Interviewer: What surface does this minibinder cover? Here are the sequences.

The target, UPF0102 protein VV0603 from Vibrio vulnificus: MGLFSRRAIGNQYESLAKEYLQRQGLRFIEANFTTKVGEIDLIFKEAQTIVFVEVKYRKNSCYGDAAEMVNPAKANKLIKTAYLWLNKHGYNACNTAMRFDVVAIHSNGHDINWIANAITQG

The starting binder, 66 residues long: PPFPFRFRFRLDNDDDDDGDDGDDDDDEVEVEVKSVADALVLYRLFGDEIQLDSFLSLLSAIIAAA

Predicted starting complex, target first:
């Protein structure tokens, strides 16, 4: 647990997720948008939809899609943070299509699981 | 009055460091509100941070400008 180990590892996996999603056709906008209520790891646009992405890393655990979903408390923080991002960038939250995805990375980056619409508490 | 309306409130649900220094500027956010629908979304999401009187004043101002 060195001074740079956790942050450097997190940055590595965020970069892998970014490159993966760009290969899937999403247009990258911003990384690491932070507010007092929460942080969003990656923000993309797909067509007219703003895609907010949470990047998760699982080194030695094998979890199914359900285990990689965002819990309700974190989901609430992500939704609040996304609203602030939309507002700051001139988007109308009422009229802007948006979704929240999870990118889970396993096996030191060799296994990437992209879960679209991971927050569907609608 | 021009739209969008600017509305300020504090974001401190998650407790900052000690918050007694720094004058609170880091704890406030300013949002642009362009319609009643925008205001309702804002209140749904941040109702615990927003005082009702302030929200009703915002709504009244938006409606008066419409």
């Amino acid at each position: 647990m060195g001074l740079f180990s956790r942050r450097a590892i997190g940055n590595q996996y965020e970069s892998l997720a970014k490159e993966y999603l760009q290969r899937q056709g999403l247009r990258f906008i911003e990384a690491n948008f932070t507010t007092k209520v929460g942080e969003i790891d990656l923000i993309f646009k797909e067509a007219q939809t703003i895609v907010f992405v949470e990047v998760k890393y699982r080194k030695n655990s094998c979890y199914g899609d359900a285990a990689e979903m965002v819990n309700p408390a974190k989901a609430n923080k992500l939704i609040k943070t996304a609203y602030l991002w939309l507002n700051k960038h001139g988007y109308n939250a009422c009229n802007t299509a948006m979704r929240f995805d999870v990118v889970a990375i396993h096996s030191n980056g060799h296994d990437i699981n992209w879960i679209a619409n991971a927050i569907t508490q609608g | 009055p021009p739209f969008p309306f600017r509305f300020r409130f504090r974001l401190d649900n998650d407790d900052d460091d000690d918050g007694d220094d720094g004058d609170d500027d880091d704890d406030e956010v300013e949002v642009e509100v362009k319609s009643v629908a925008d205001a309702l979304v804002l209140y749904r999401l941040f109702g615990d941070e927003i005082q009702l009187d302030s929200f009703l004043s915002l709504l009244s101002a938006i409606i008066a400008a419409a």

Designer: It covers one face of a target helix bearing Lys80, Tyr83, Leu84 and Asn87, along with loops around Lys36, Val37 and Cys94. Every structure and outcome here reflects a computed view of the interface, not a measurement.

Interviewer: What does Val31Phe + Lys34Thr + Leu42Phe do to the binder?

Designer: Val31 rests against target Asn87, Lys34 grazes target Gly90, and Leu42 meets target Tyr83. Predicted affinity falls sharply, and no reliable pose emerges. The added rings may crowd the interface, but no single mutation can be blamed.

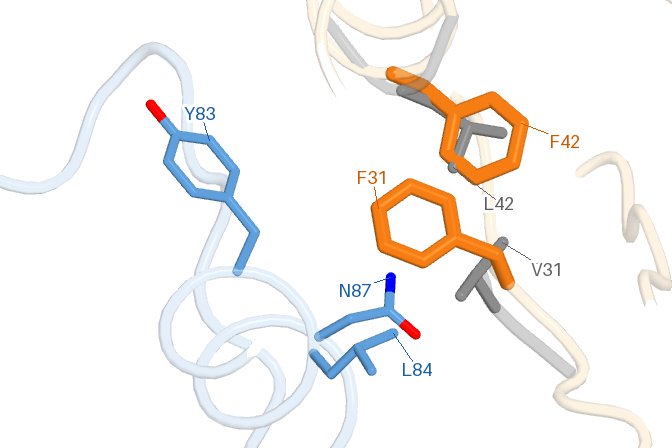
Val31Phe + Leu42Phe near target Tyr83, Leu84 and Asn87, with old side chains gray, new ones orange and target residues blue. These views use one predicted model apiece and draw its polar contacts as dashes; the text goes by what most predictions agree on, which may be fewer bonds.

Interviewer: What about Asp26Ala?

Designer: This loop aspartate brushes target Lys36. Predicted affinity holds about level. Alanine makes no lasting contact, so the original touch probably matters little. The starting sequence remains the working design.

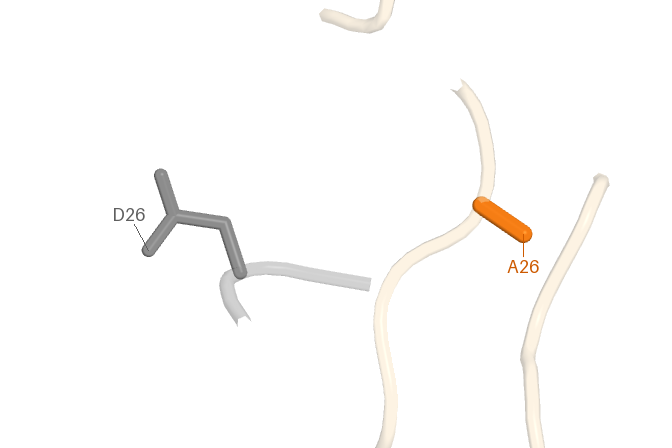
Asp26Ala, with the old binder overlaid on the new pose and no target residue near enough to draw.

Interviewer: And Val31Thr + Glu32Leu + Leu42Trp?

Designer: Val31 lies against target Asn87, Glu32 forms a backbone hydrogen bond to it, and Leu42 contacts target Tyr83. Predicted affinity falls steeply, leaving the binder's placement uncertain. Tryptophan may be too bulky, though the strand mutations could also contribute.

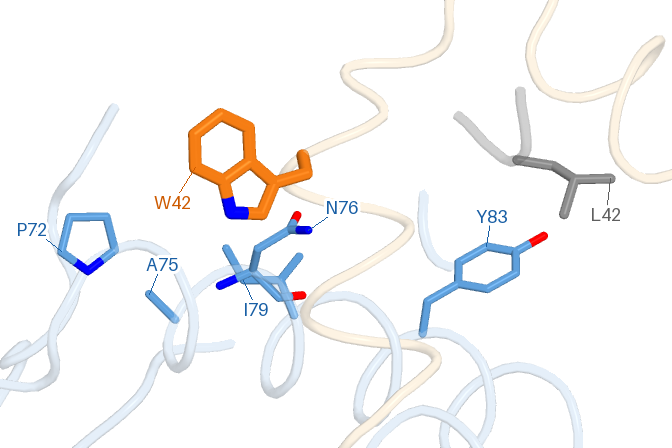
Leu42Trp overlaid on the earlier pose, near target Asn76, Ile79 and Tyr83.

Interviewer: How does Leu42Phe fare alone?

Designer: The leucine reaches from the binder's first helix to target Tyr83. Predicted affinity falls. Phenylalanine still meets that tyrosine, and binder Val29 gains contact with target Leu84, so the contacts don't explain the loss. Leucine's shape may simply fit better.

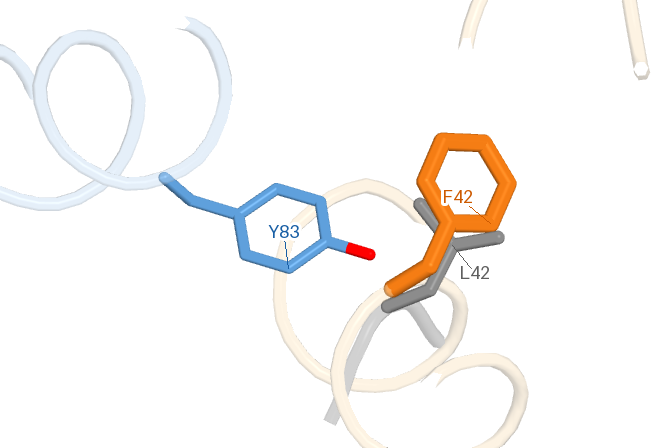
Leu42Phe beside target Tyr83.

Interviewer: What happens with Asp38Asn + Phe46His + Glu49Tyr?

Designer: Asp38 skims target Tyr83, Asn92 and Cys94. Phe46 lies across target Lys80, Tyr83 and Leu84, and Glu49 forms a salt bridge with that lysine. There is a large fall in predicted affinity, with no dependable pose. A more polar ring and a lost charge pair are both plausible causes.

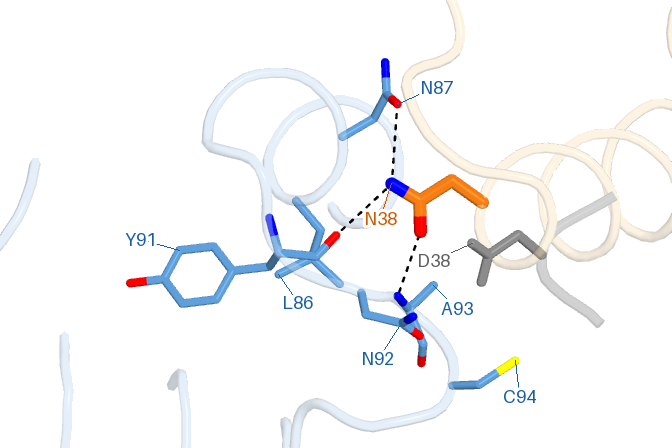
Asp38Asn near target Asn87, Asn92 and Cys94.

Interviewer: And Asp16Gly?

Designer: Asp16, in a binder loop, only just reaches target Lys36. Predicted affinity is essentially unchanged. Glycine has no consistent partner, which suggests the side chain is dispensable. The working design is still the original.

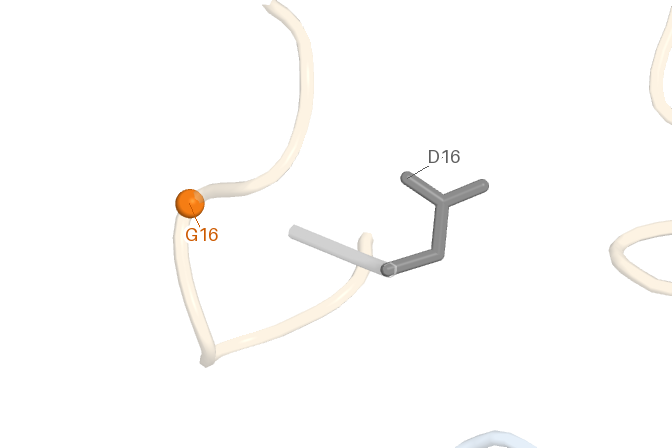
Asp16Gly, with the old binder overlaid on the new pose and no target residue within drawing range.

Interviewer: What does Leu45Ile do?

Designer: Leu45, on the first helix, leans on target Tyr83. Predicted affinity rises, and this becomes the working design. Isoleucine touches target Ile79, Lys80 and Tyr83, while binder Asp48 gains a salt bridge to that lysine. Branching nearer the backbone seems to fit this patch better while keeping it hydrophobic.

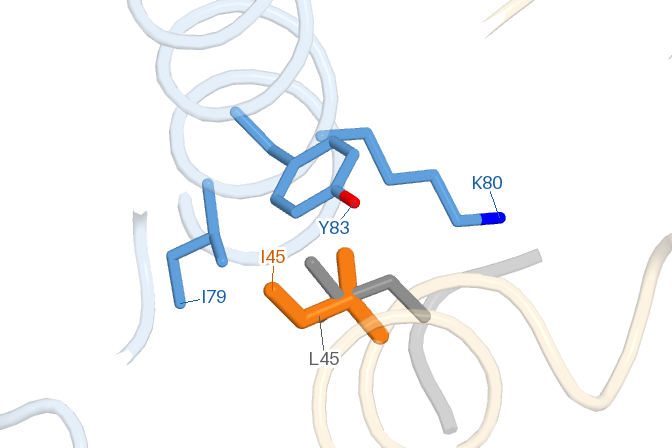
Leu45Ile beside target Ile79, Lys80 and Tyr83.

Interviewer: And Ile45Lys, at the same position?

Designer: The isoleucine spans target Ile79, Lys80 and Tyr83. Predicted affinity falls a long way, and no trustworthy pose remains. Lysine probably disrupts nonpolar packing and puts a positive charge beside target Lys80. Isoleucine stays.

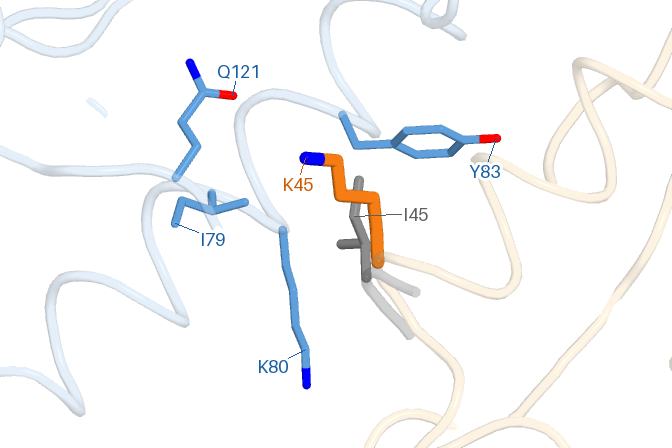
Ile45Lys near target Ile79, Lys80, Tyr83 and Gln121.

Interviewer: How about Asp26Leu + Phe46Leu + Glu49Asp?

Designer: In the working design, Asp26 has a backbone hydrogen bond to target Lys36. Phe46 covers target Lys80, Tyr83 and Leu84, and Glu49 pairs with target Lys80. Here predicted affinity falls. The salt bridge survives, but Leu46 misses target Leu84 and Leu26 has no stable contact. Binder Asp27 gains packing against target Lys36, while binder Asp38 loses a hydrogen bond to target Asn92. Leucine's shorter reach at position 46 is one possible cause.

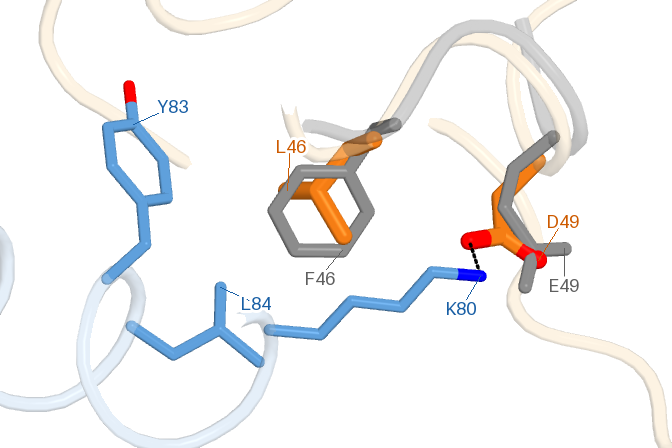
Phe46Leu + Glu49Asp beside target Lys80, Tyr83 and Leu84.

Interviewer: What comes of Leu11Ser + Glu28Leu + Glu32Ile?

Designer: Leu11 sits against target Lys36 and Val37, Glu28 has no regular partner, and Glu32 has its backbone bond to target Asn87. Predicted affinity rises, so all three carry forward. Ser11 grazes target Val37, Leu28 grazes target Lys36, and Ile32 keeps the bond. Binder Asp27, Asp38 and Ile45 lose interactions with target Lys36, Asn92 and Ile79, respectively, so contacts don't account for the gain. Removing two charges may steady the strand in this very acidic binder.

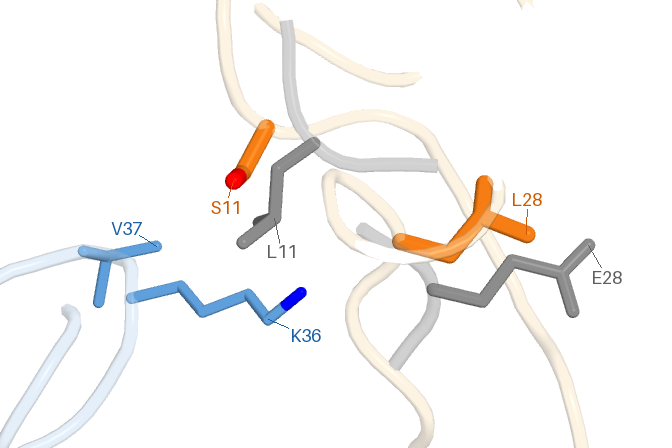
Leu11Ser + Glu28Leu near target Lys36 and Val37.

Interviewer: And Asp26Ala + Ile32Lys?

Designer: Both old residues make backbone hydrogen bonds, Asp26 to target Lys36 and Ile32 to target Asn87. The pair brings a rise in predicted affinity and joins the working design. Lys32 retains its bond, while Ala26 only brushes target Lys36. Binder Phe9 now meets target Val37, and binder Asp12 forms a salt bridge with target Lys77. The loop may settle better, though neither mutation can take sole credit.

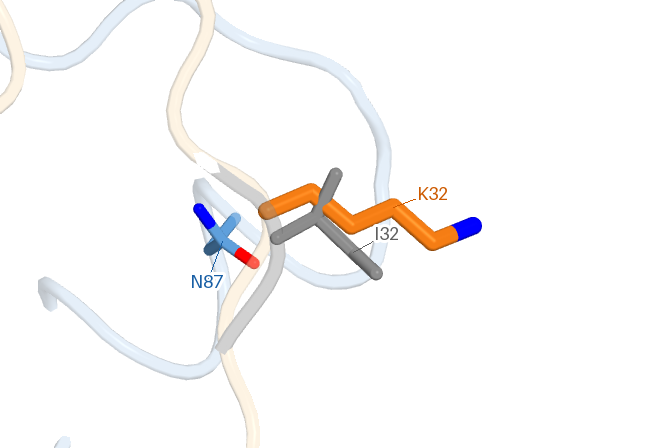
Ile32Lys beside target Asn87.

Interviewer: What about Asp12Gln + Asp38Glu + Asp48Glu?

Designer: Asp12 and Asp48 pair with target Lys77 and Lys80, respectively, and Asp38 lightly touches target Tyr83, Asn92 and Cys94. Predicted affinity rises, making this the working design. Both salt bridges disappear, but Glu38 settles against target Asn92 and Cys94. Its extra carbon may help it reach that loop, although its effect isn't isolated.

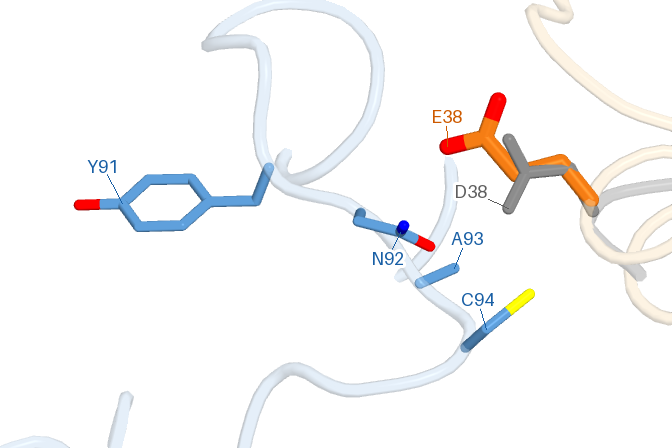
Asp38Glu beside target Tyr91, Asn92, Ala93 and Cys94.

Interviewer: How does Lys32Glu + Val41Leu compare?

Designer: Lys32 has the backbone bond to target Asn87, and Val41 nestles against target Tyr83 and Cys94. Predicted affinity falls. The bond persists and Leu41 adds target Ala93, but binder Phe9 loses target Val37. Either the extra bulk or the restored negative charge could shift the fit.

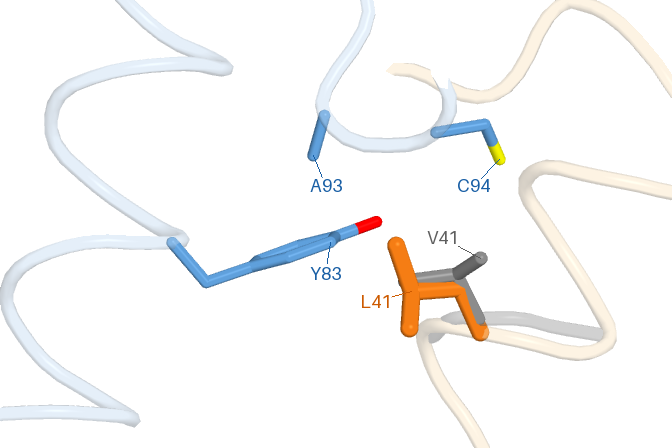
Val41Leu beside target Tyr83, Ala93 and Cys94.

Interviewer: And Ser11Leu + Ala37Ser + Ser60Arg?

Designer: Ser11 skims target Lys36 and Lys77, Ala37 skims target Cys94, and Ser60, on the second helix, has no persistent target contact. This design's predicted affinity falls. Leu11 regains target Lys36 and Val37 as binder Phe9 loses that valine, while contacts at the other two positions are unchanged. Leucine may compete with Phe9, but the cause is unresolved.

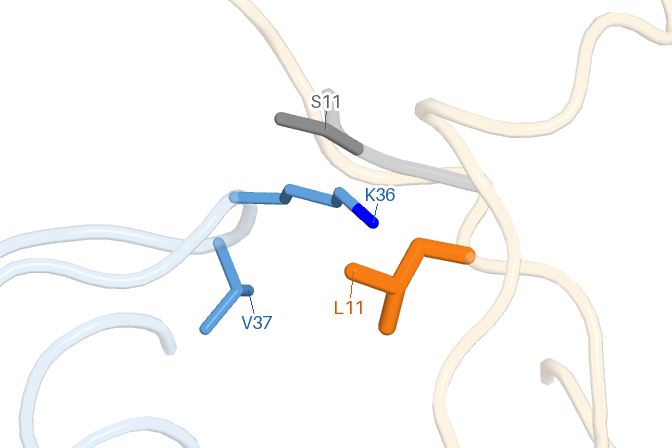
Ser11Leu near target Lys36 and Val37, with the old binder overlaid on the new pose.

Interviewer: What does Lys32His do?

Designer: The lysine's link to target Asn87 is through the backbone. Predicted affinity stays about the same. Histidine preserves that bond, as glutamate and isoleucine do, presumably because it needs no particular side chain. The working design keeps lysine.

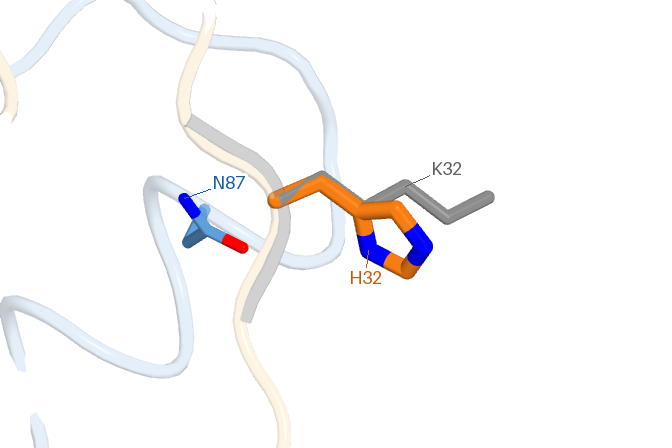
Lys32His beside target Asn87.

Interviewer: What happens with Leu28Ile + Phe46Ile?

Designer: Leu28 grazes target Lys36, while Phe46 spans target Lys80, Tyr83 and Leu84. Predicted affinity falls heavily, with no convincing pose. Isoleucine probably cannot replace the broad ring, though the strand mutation may contribute.

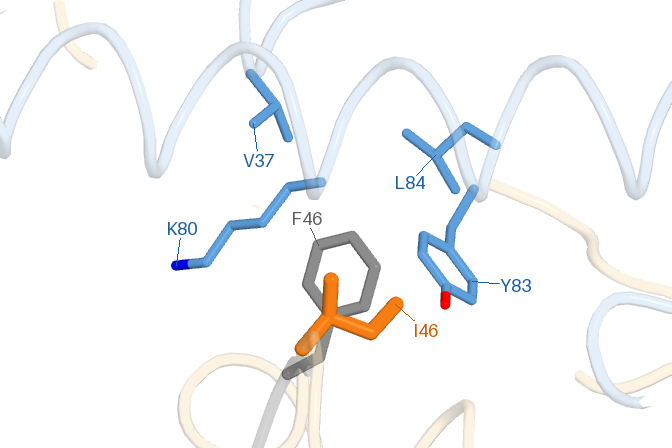
Phe46Ile near target Val37, Lys80, Tyr83 and Leu84.

Interviewer: And Ala37Ser + Glu49Asp?

Designer: Ala37 faintly contacts target Cys94, and Glu49 bridges to target Lys80. Predicted affinity hardly moves, and neither mutation is kept. Both contacts survive, and binder Glu48 also pairs with that lysine. Either acid seems workable at position 49.

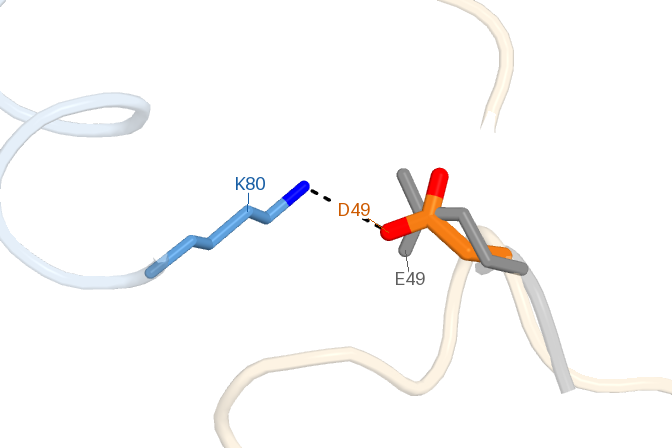
Glu49Asp beside target Lys80.

Interviewer: Which design is best overall?

Designer: The one carrying Leu11Ser + Asp12Gln + Asp26Ala + Glu28Leu + Glu32Lys + Asp38Glu + Leu45Ile + Asp48Glu. Its predicted affinity is far above the start's, and its interface is confidently modelled.

Its sequence: PPFPFRFRFRSQNDDDDDGDDGDDDADLVEVKVKSVAEALVLYRIFGEEIQLDSFLSLLSAIIAAA

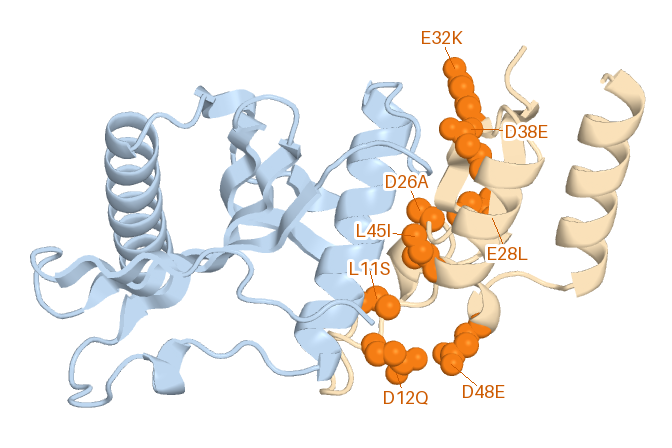
The final complex, with the target pale blue, the binder pale orange and side chains that differ from the start as orange spheres.

Interviewer: What does this target want from a binder?

Designer: The predictions favor a hydrophobic helix face around target Tyr83, made of binder Val41, Leu42, Ile45 and Phe46, whose ring also reaches target Leu84. Flanking it, they favor an acid at binder position 49 for target Lys80, and possibly glutamate at 38 against target Asn92 and Cys94. On the binder's strand, Val29 meets target Leu84, while Val31 and the backbone of position 32 engage target Asn87. Binder Phe9 covers target Val37 and Lys80.

The predictions disfavor lysine at binder position 45 and aromatic bulk at 42. Every design replacing Phe46 or Val31 also loses predicted affinity, although each carries other mutations too.